Scientist: An arginine on a target loop, salt-bridged to acidic binder side chains, stands out at this site. The target is an acyl-CoA thioesterase from Oligoflexus: MESAQYHFTTVVQSSMVDGQGHLNHAYYLTVFEEARWDICLTQGMTLEKMHARGIGLVVIEANIQYRREVRAGDTLHIKTRFLDVHRKIWRVEQTMENAAGTVCSMLQLKGSMFDLKERKILLADREWQAVFLGERLQN

The starting design is a 92-residue minibinder: GREERNAIIREKIAELRAAAAEIRAGTLSEEEVEAREDVGFDIFNEFMRKVYPDGGAPLDLLKPEDPLEQEFARAFAAVLRAAEEELARLRQ

A model of the two together, with the target as the first chain:
Amino acid sequence: MESAQYHFTTVVQSSMVDGQGHLNHAYYLTVFEEARWDICLTQGMTLEKMHARGIGLVVIEANIQYRREVRAGDTLHIKTRFLDVHRKIWRVEQTMENAAGTVCSMLQLKGSMFDLKERKILLADREWQAVFLGERLQN
Amino acid sequence: GREERNAIIREKIAELRAAAAEIRAGTLSEEEVEAREDVGFDIFNEFMRKVYPDGGAPLDLLKPEDPLEQEFARAFAAVLRAAEEELARLRQ
Repeated sequence: MESAQYHFTTVVQSSMVDGQGHLNHAYYLTVFEEARWDICLTQGMTLEKMHARGIGLVVIEANIQYRREVRAGDTLHIKTRFLDVHRKIWRVEQTMENAAGTVCSMLQLKGSMFDLKERKILLADREWQAVFLGERLQN
Repeated sequence: GREERNAIIREKIAELRAAAAEIRAGTLSEEEVEAREDVGFDIFNEFMRKVYPDGGAPLDLLKPEDPLEQEFARAFAAVLRAAEEELARLRQ
């Protein structure tokens, strides 16, 4: 199964850094999450649409590596690749690079779609599979 | 209460560990491994219903504030890893 790769660019805000001037470890995960939501927005799977359907996204497992410190004003390039989807579990790999192309952090994540009303993990539906393939959803 | 909540979580952890052990024993067909993975999903779903009956469950199972819930998350992830590894072995 071929997967798509997505790119997201952001600039580290002063509000994201600690007293040492470095990106707070929790905000690394926040930046990675923003990149994933950006994909959903651009592929037509907006938060409003997911809420109307009663669908949530569950992060089941994540492994993060911190390689380089990041400071306010740094431009970060986030690359997101959906590795595969097997029934109910999708795997995602994300890298965070600075402007020089240095890898500052990496994240490996397993997740699933969750029916908020029925309270159960779901098979990856057509819309999510379109995100995996990088196709824009028609509406 | 809290004691009843913790008993539920411990029960679900034990069930997940049993499912993972069955998969790792190497005695299941591909279809049976997937069925055991589905049991793992059913246990996760029941956890969400019983522990978070009004919703508001964390979407990130990596939360550290409750050691027992963190143990649950690790047990669930172990079922998924066991299934992934065993299916890979069977498909060689």

Colleague: That is the target's Arg87. The binder's second helix runs from there across target Ile89, Ile121 and Phe114. The following loop pairs with the backbone of target Val59, and the third helix covers target Ile60 and Glu61. Every structure and outcome here comes from computational prediction, with nothing measured in a lab.

Scientist: Is binding lost with Met48→Arg and Leu62→Gln in the binder?

Colleague: Yes, predicted binding declines sharply. Met48 lay against target Phe114, and Leu62 against target Glu61 and Ala62. The variant has no reliable placement, perhaps because nonpolar packing is lost, though neither substitution is isolated.

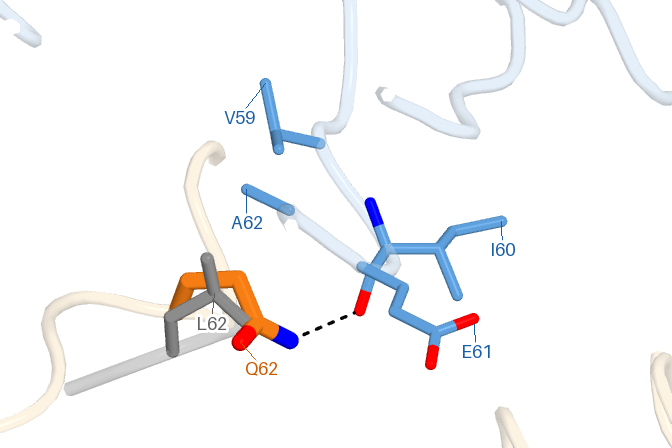
Leu62→Gln beside target Glu61 and Ala62, with the old side chain gray, the new one orange and target residues blue. The close-ups each come from a single predicted structure, whose polar contacts are dashed; the text follows the consensus of the predictions, so the two can differ.

Scientist: How does Asp38→Ser with Phe44→Tyr rank against the running best?

Colleague: The running best, still the start, is predicted to bind far more strongly. Serine removes the charge that paired with target Arg87, and tyrosine brings a hydroxyl toward nonpolar target Phe114 and Ile121. Either might explain why no convincing complex forms.

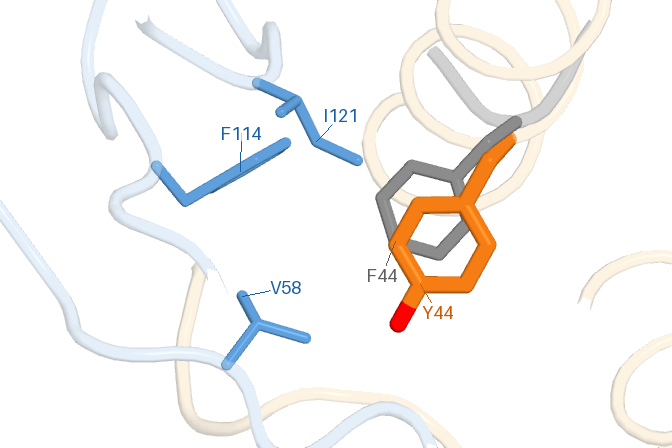
Phe44→Tyr, overlaid on the earlier pose, near target Val58, Phe114 and Ile121.

Scientist: In what direction would Asn45→Gln, Leu62→Pro and Phe76→Leu move binding?

Colleague: Probably downward, by prediction. Gln45 keeps the hydrogen bond to target Ile121's backbone, but Pro62 lets go of target Glu61 and Ala62, and Leu76 reaches target Ile60 without Ile121. Thinner packing may be the cost.

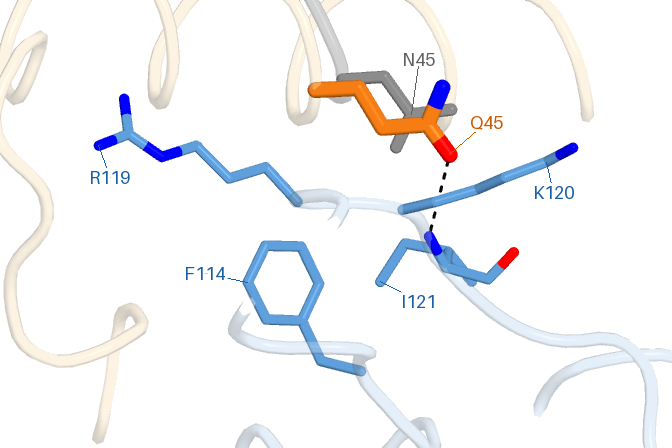
Asn45→Gln beside target Lys120 and Ile121.

Scientist: Assume Asn45→His and Ala77→Met are introduced. Is binding predicted to drop?

Colleague: Yes, steeply. Asn45 bonded to target Ile121's backbone, and Ala77 sat against target Glu61. Larger side chains may crowd these spots, but the variant's position is too uncertain to tell.

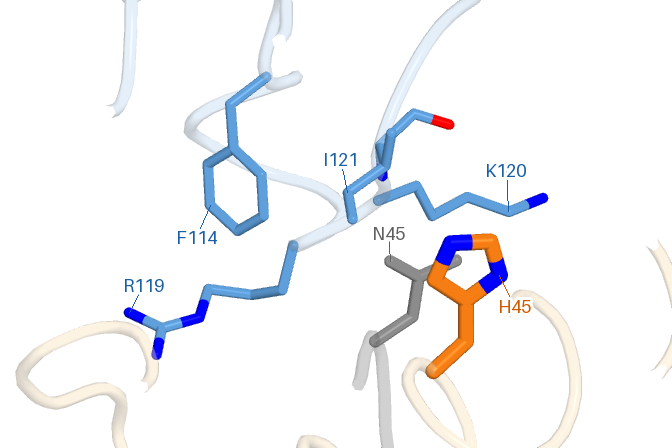
Asn45→His near target Arg119, Lys120 and Ile121.

Scientist: Would Asn45→Gly with Leu61→Ile bind less well than the running best?

Colleague: Yes, less well in the prediction. Glycine has no side chain to bond with target Ile121. In the binder's loop, Ile61 keeps its backbone pairing but loses target Val58. Both losses could contribute.

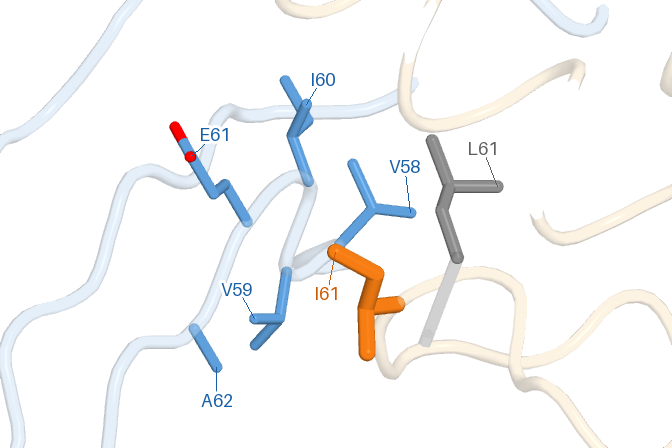
Leu61→Ile beside target Val58, Val59 and Ile60.

Scientist: Is the version with Asn45→Asp and Met48→Val a better binder?

Colleague: Yes, it is predicted to be better, and it becomes the running best. Asp45 keeps the bond to target Ile121, and its negative charge may suit neighbouring target Lys120. Val48 still meets target Phe114, now joined by binder Ala57, while the backbones of binder Val48 and Gly56 bond to target Arg119. Neither substitution can take sole credit.

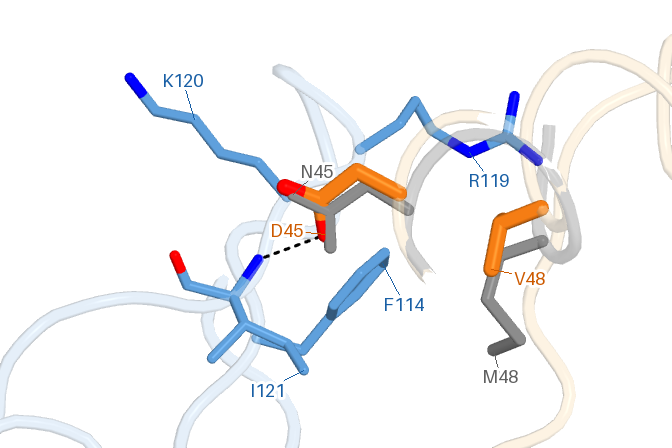
Asn45→Asp and Met48→Val with target Phe114, Arg119, Lys120 and Ile121.

Scientist: Is binding lost with Pro58→Ala, Ala77→Tyr and Leu80→Met?

Colleague: Yes, modelled binding falls heavily, leaving no trustworthy pose. Pro58 had no lasting contact, Ala77 grazed target Ile60 and Glu61, and Leu80 rested on target Ile60 and Ile89. Tyrosine may be too bulky there, though the other substitutions could matter.

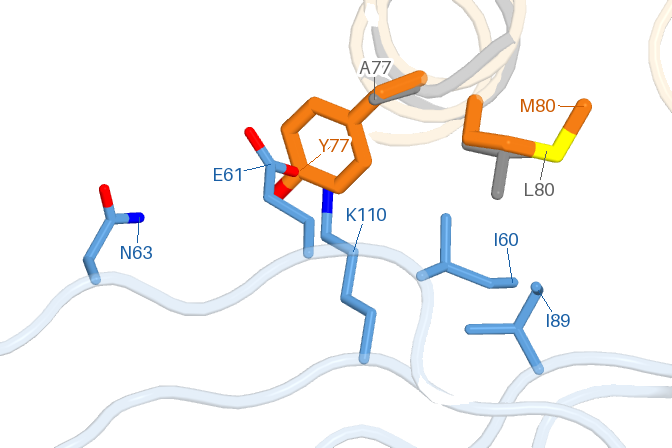
Ala77→Tyr and Leu80→Met, overlaid on the earlier pose, near target Ile60, Glu61 and Ile89.

Scientist: Which binds more strongly, Glu46→Asp with Val48→Gln or the running best?

Colleague: The running best is predicted stronger. Binder position 46 makes no steady contact either way, and Gln48 keeps valine's contacts. The cost may lie in the binder's loop, where Gly56, Ala57 and Leu59 lose links to target Arg119, Phe114 and Val59, respectively.

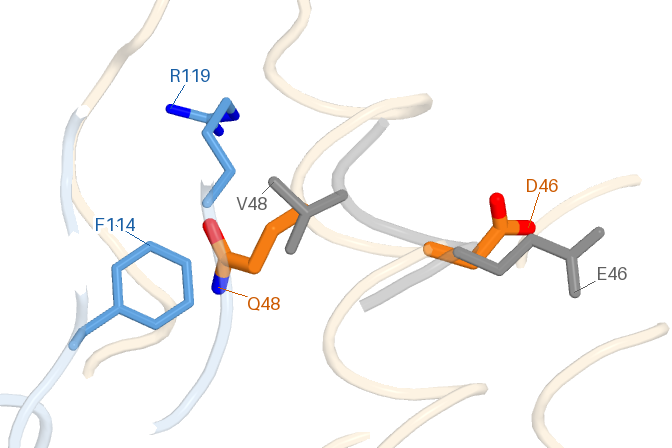
Val48→Gln and Glu46→Asp with target Phe114 and Arg119.

Scientist: Which way would Phe41→Tyr and Leu61→Asn move binding?

Colleague: Downward, as computed. Tyr41 keeps phenylalanine's contacts with target Lys88, Ile89 and Ile121 and adds Arg87. Polar Asn61, however, gives up target Val58 and Ile60, and binder Leu59 loses its backbone pairing, suggesting a loosened loop.

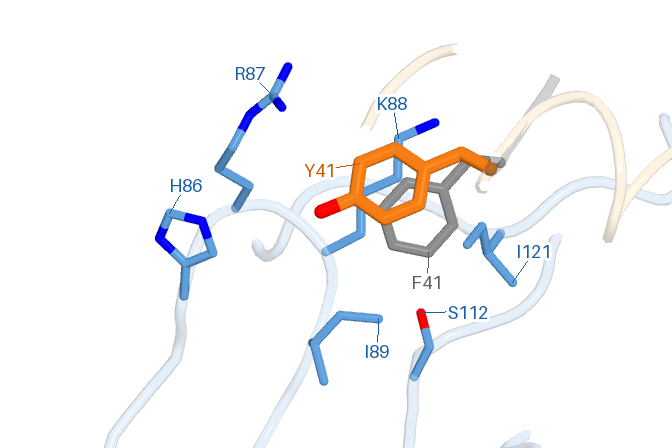
Phe41→Tyr among target Arg87, Lys88, Ile89 and Ile121.

Scientist: Suppose the round brings Phe41→Leu and Asp60→Asn. Is binding predicted to drop?

Colleague: Yes, greatly. Leu41 touches target Lys88 and Ile89 but misses Ile121. Asp60 only brushed target Val59, yet in this variant binder Leu59 and Leu61 both lose their backbone bonds to it. Aspartate might help shape the loop.

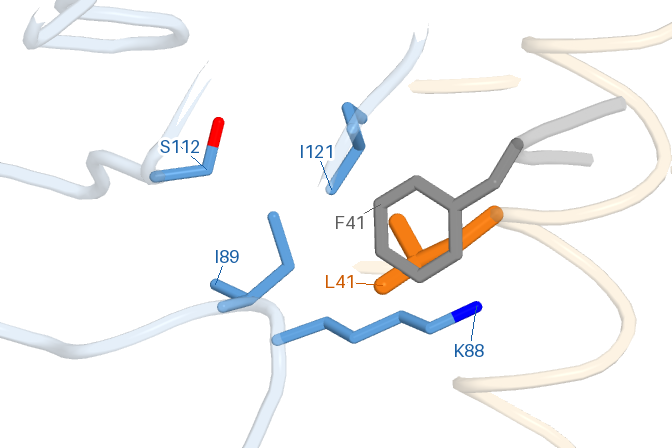
Phe41→Leu near target Lys88, Ile89 and Ile121.

Scientist: Would Phe41→Ala with Leu61→Tyr bind less well?

Colleague: Yes, far less well, by prediction. Ala41 no longer reaches target Ile89, and Tyr61 loses leucine's hold on target Val58, Val59 and Ile60. Binder Phe44 and Val48 also leave target Phe114. Alanine may be too small and tyrosine too large.

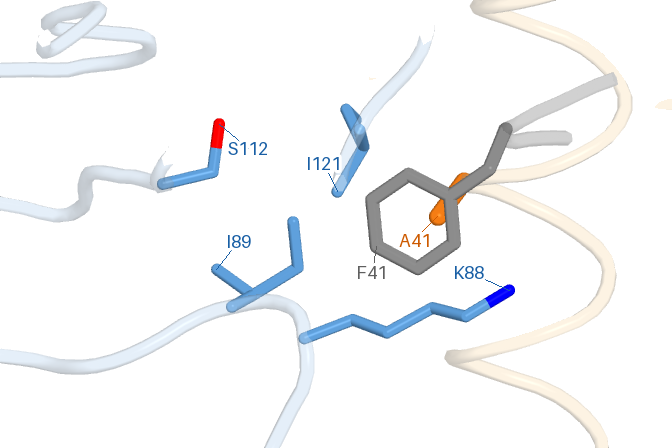
Phe41→Ala near target Lys88, Ile89 and Ile121.

Scientist: Do Glu34→Asp and Gly56→Tyr make a better binder than the running best?

Colleague: No, a much poorer one is predicted. Glu34 skimmed target His86 and Arg87, and Asp34 gains a hydrogen bond to that histidine. Tyr56 loses glycine's backbone bond to target Arg119, perhaps because the loop needs a bend that glycine adopts easily.

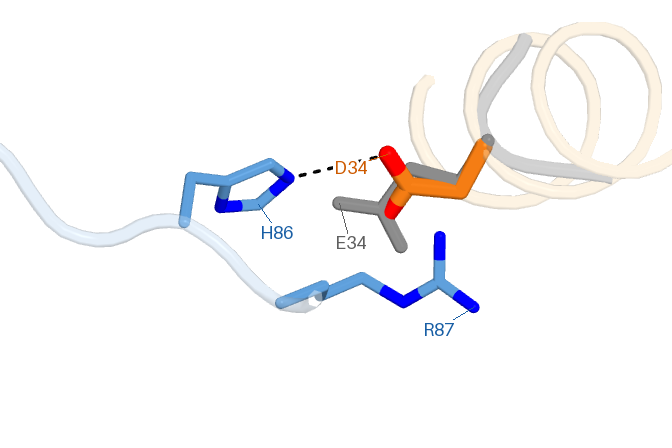
Glu34→Asp beside target His86 and Arg87.

Scientist: Is binding lost with Leu80→Trp and Leu87→Glu?

Colleague: Yes, computed binding declines severely. Trp80 retains target Ile60 and Ile89 and adds Lys110, while Glu87 grazes target His86 from a previously uninvolved position. The binder's loop loses its backbone bonds to target Val59, so the large ring may wedge the surfaces apart.

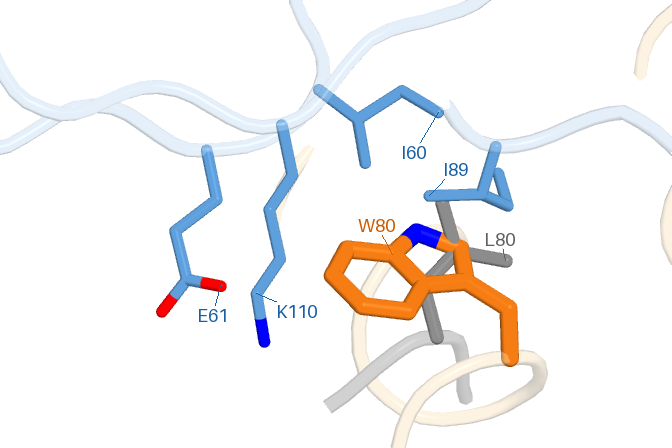
Leu80→Trp among target Ile60, Ile89 and Lys110.

Scientist: Rank Glu34→Asp with Phe41→His against the running best.

Colleague: The running best is expected to bind far more strongly. Asp34 settles against target Arg87, but binder Glu37 loses its salt bridge there. His41 keeps only target Lys88, and its polar ring plausibly suits target Ile89 and Ile121 poorly.

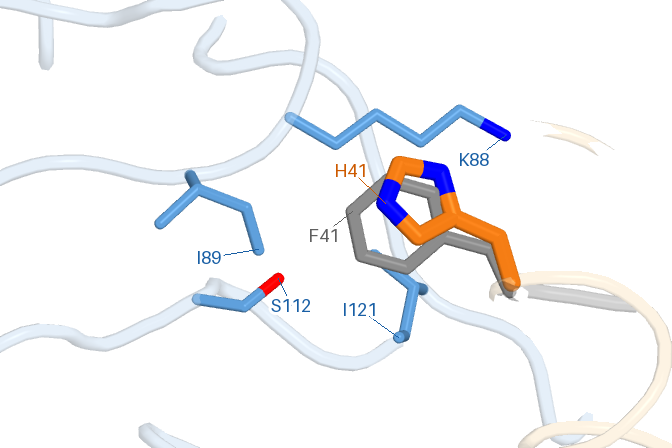
Phe41→His near target Lys88, Ile89 and Ile121.

Scientist: In what direction would Phe41→Leu, Val48→Gln and Pro64→Trp move binding?

Colleague: Strongly upward in the prediction, making this the running best. Leu41 keeps target Lys88, Ile89 and Ile121, and Gln48 keeps target Phe114 and Arg119. Binder Leu59 gains packing on target Gly56, Leu57 and Val58, although binder Asp38, Gly56 and Ala57 lose contacts.

Leu41 and Gln48 each appeared in a losing round, so context seems to matter. Trp64, like the proline, makes no steady contact. Replacing proline might let the loop settle, but the contacts don't establish that.

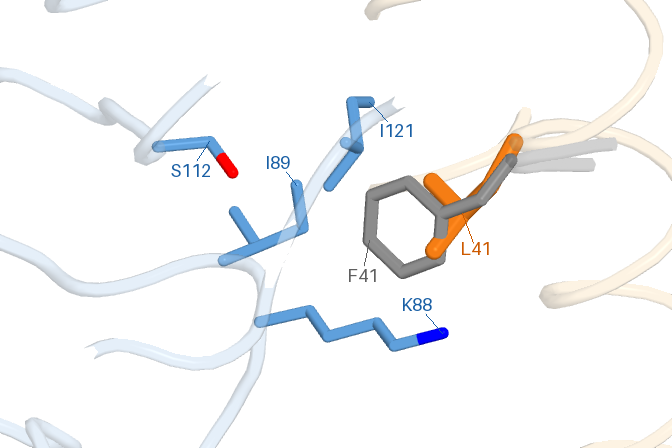
Phe41→Leu beside target Lys88, Ile89 and Ile121.

Scientist: Assume Asp45→Tyr, Pro53→Glu and Ala77→Phe are introduced. Is binding predicted to drop?

Colleague: Yes, by a wide margin, and no dependable pose emerges. Asp45 bonded to target Ile121, Pro53 lightly touched target Arg119, and Ala77 fitted against target Glu61. Aromatic rings may overfill binder positions 45 and 77.

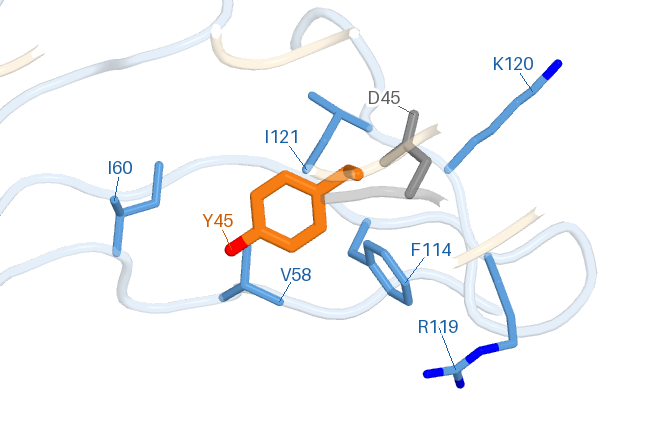
Asp45→Tyr near target Phe114, Arg119, Lys120 and Ile121.

Scientist: Which design is best overall?

Colleague: The one carrying Phe41→Leu, Asn45→Asp, Met48→Gln and Pro64→Trp. It is predicted to bind far better than the start, with a confidently modelled interface: GREERNAIIREKIAELRAAAAEIRAGTLSEEEVEAREDVGLDIFDEFQRKVYPDGGAPLDLLKWEDPLEQEFARAFAAVLRAAEEELARLRQ

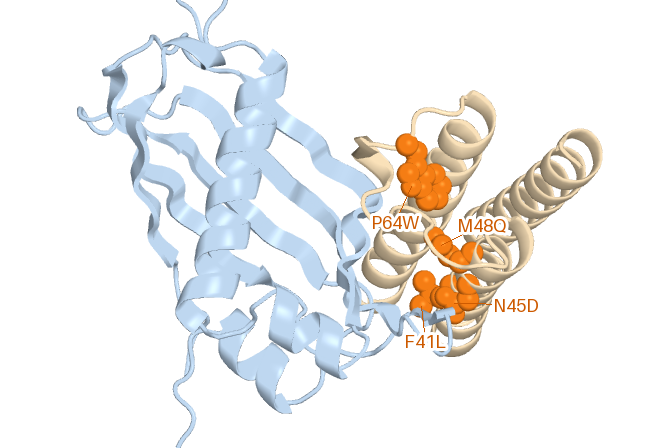
The final complex, with the target pale blue, the binder pale orange and side chains that differ from the start as orange spheres.

Scientist: What does this target want from a binder?

Colleague: The predictions favor a loop whose Leu59 and Leu61 pair with target Val59's backbone, with binder Leu62 packed alongside. Nonpolar side chains at binder positions 41, 44, 76 and 80 cover target Ile60, Ile89, Phe114 and Ile121. Phenylalanine or leucine can serve at 41, and valine or glutamine at 48 against target Phe114, depending on the accompanying substitutions.

Around that core, they favor a short hydrogen-bonding side chain at binder 45, aspartate in the best design, facing target Ile121's backbone. Binder Glu37, Lys63, Arg81 and Glu84 meet opposite charges on target Arg87, Glu33, Glu61 and Lys110, respectively.

They disfavor rings at binder 45, bulk at 56, 77 or 80, alanine or histidine at 41, and anything that unpairs the loop. Every round combines substitutions, so these preferences at single positions remain inferences.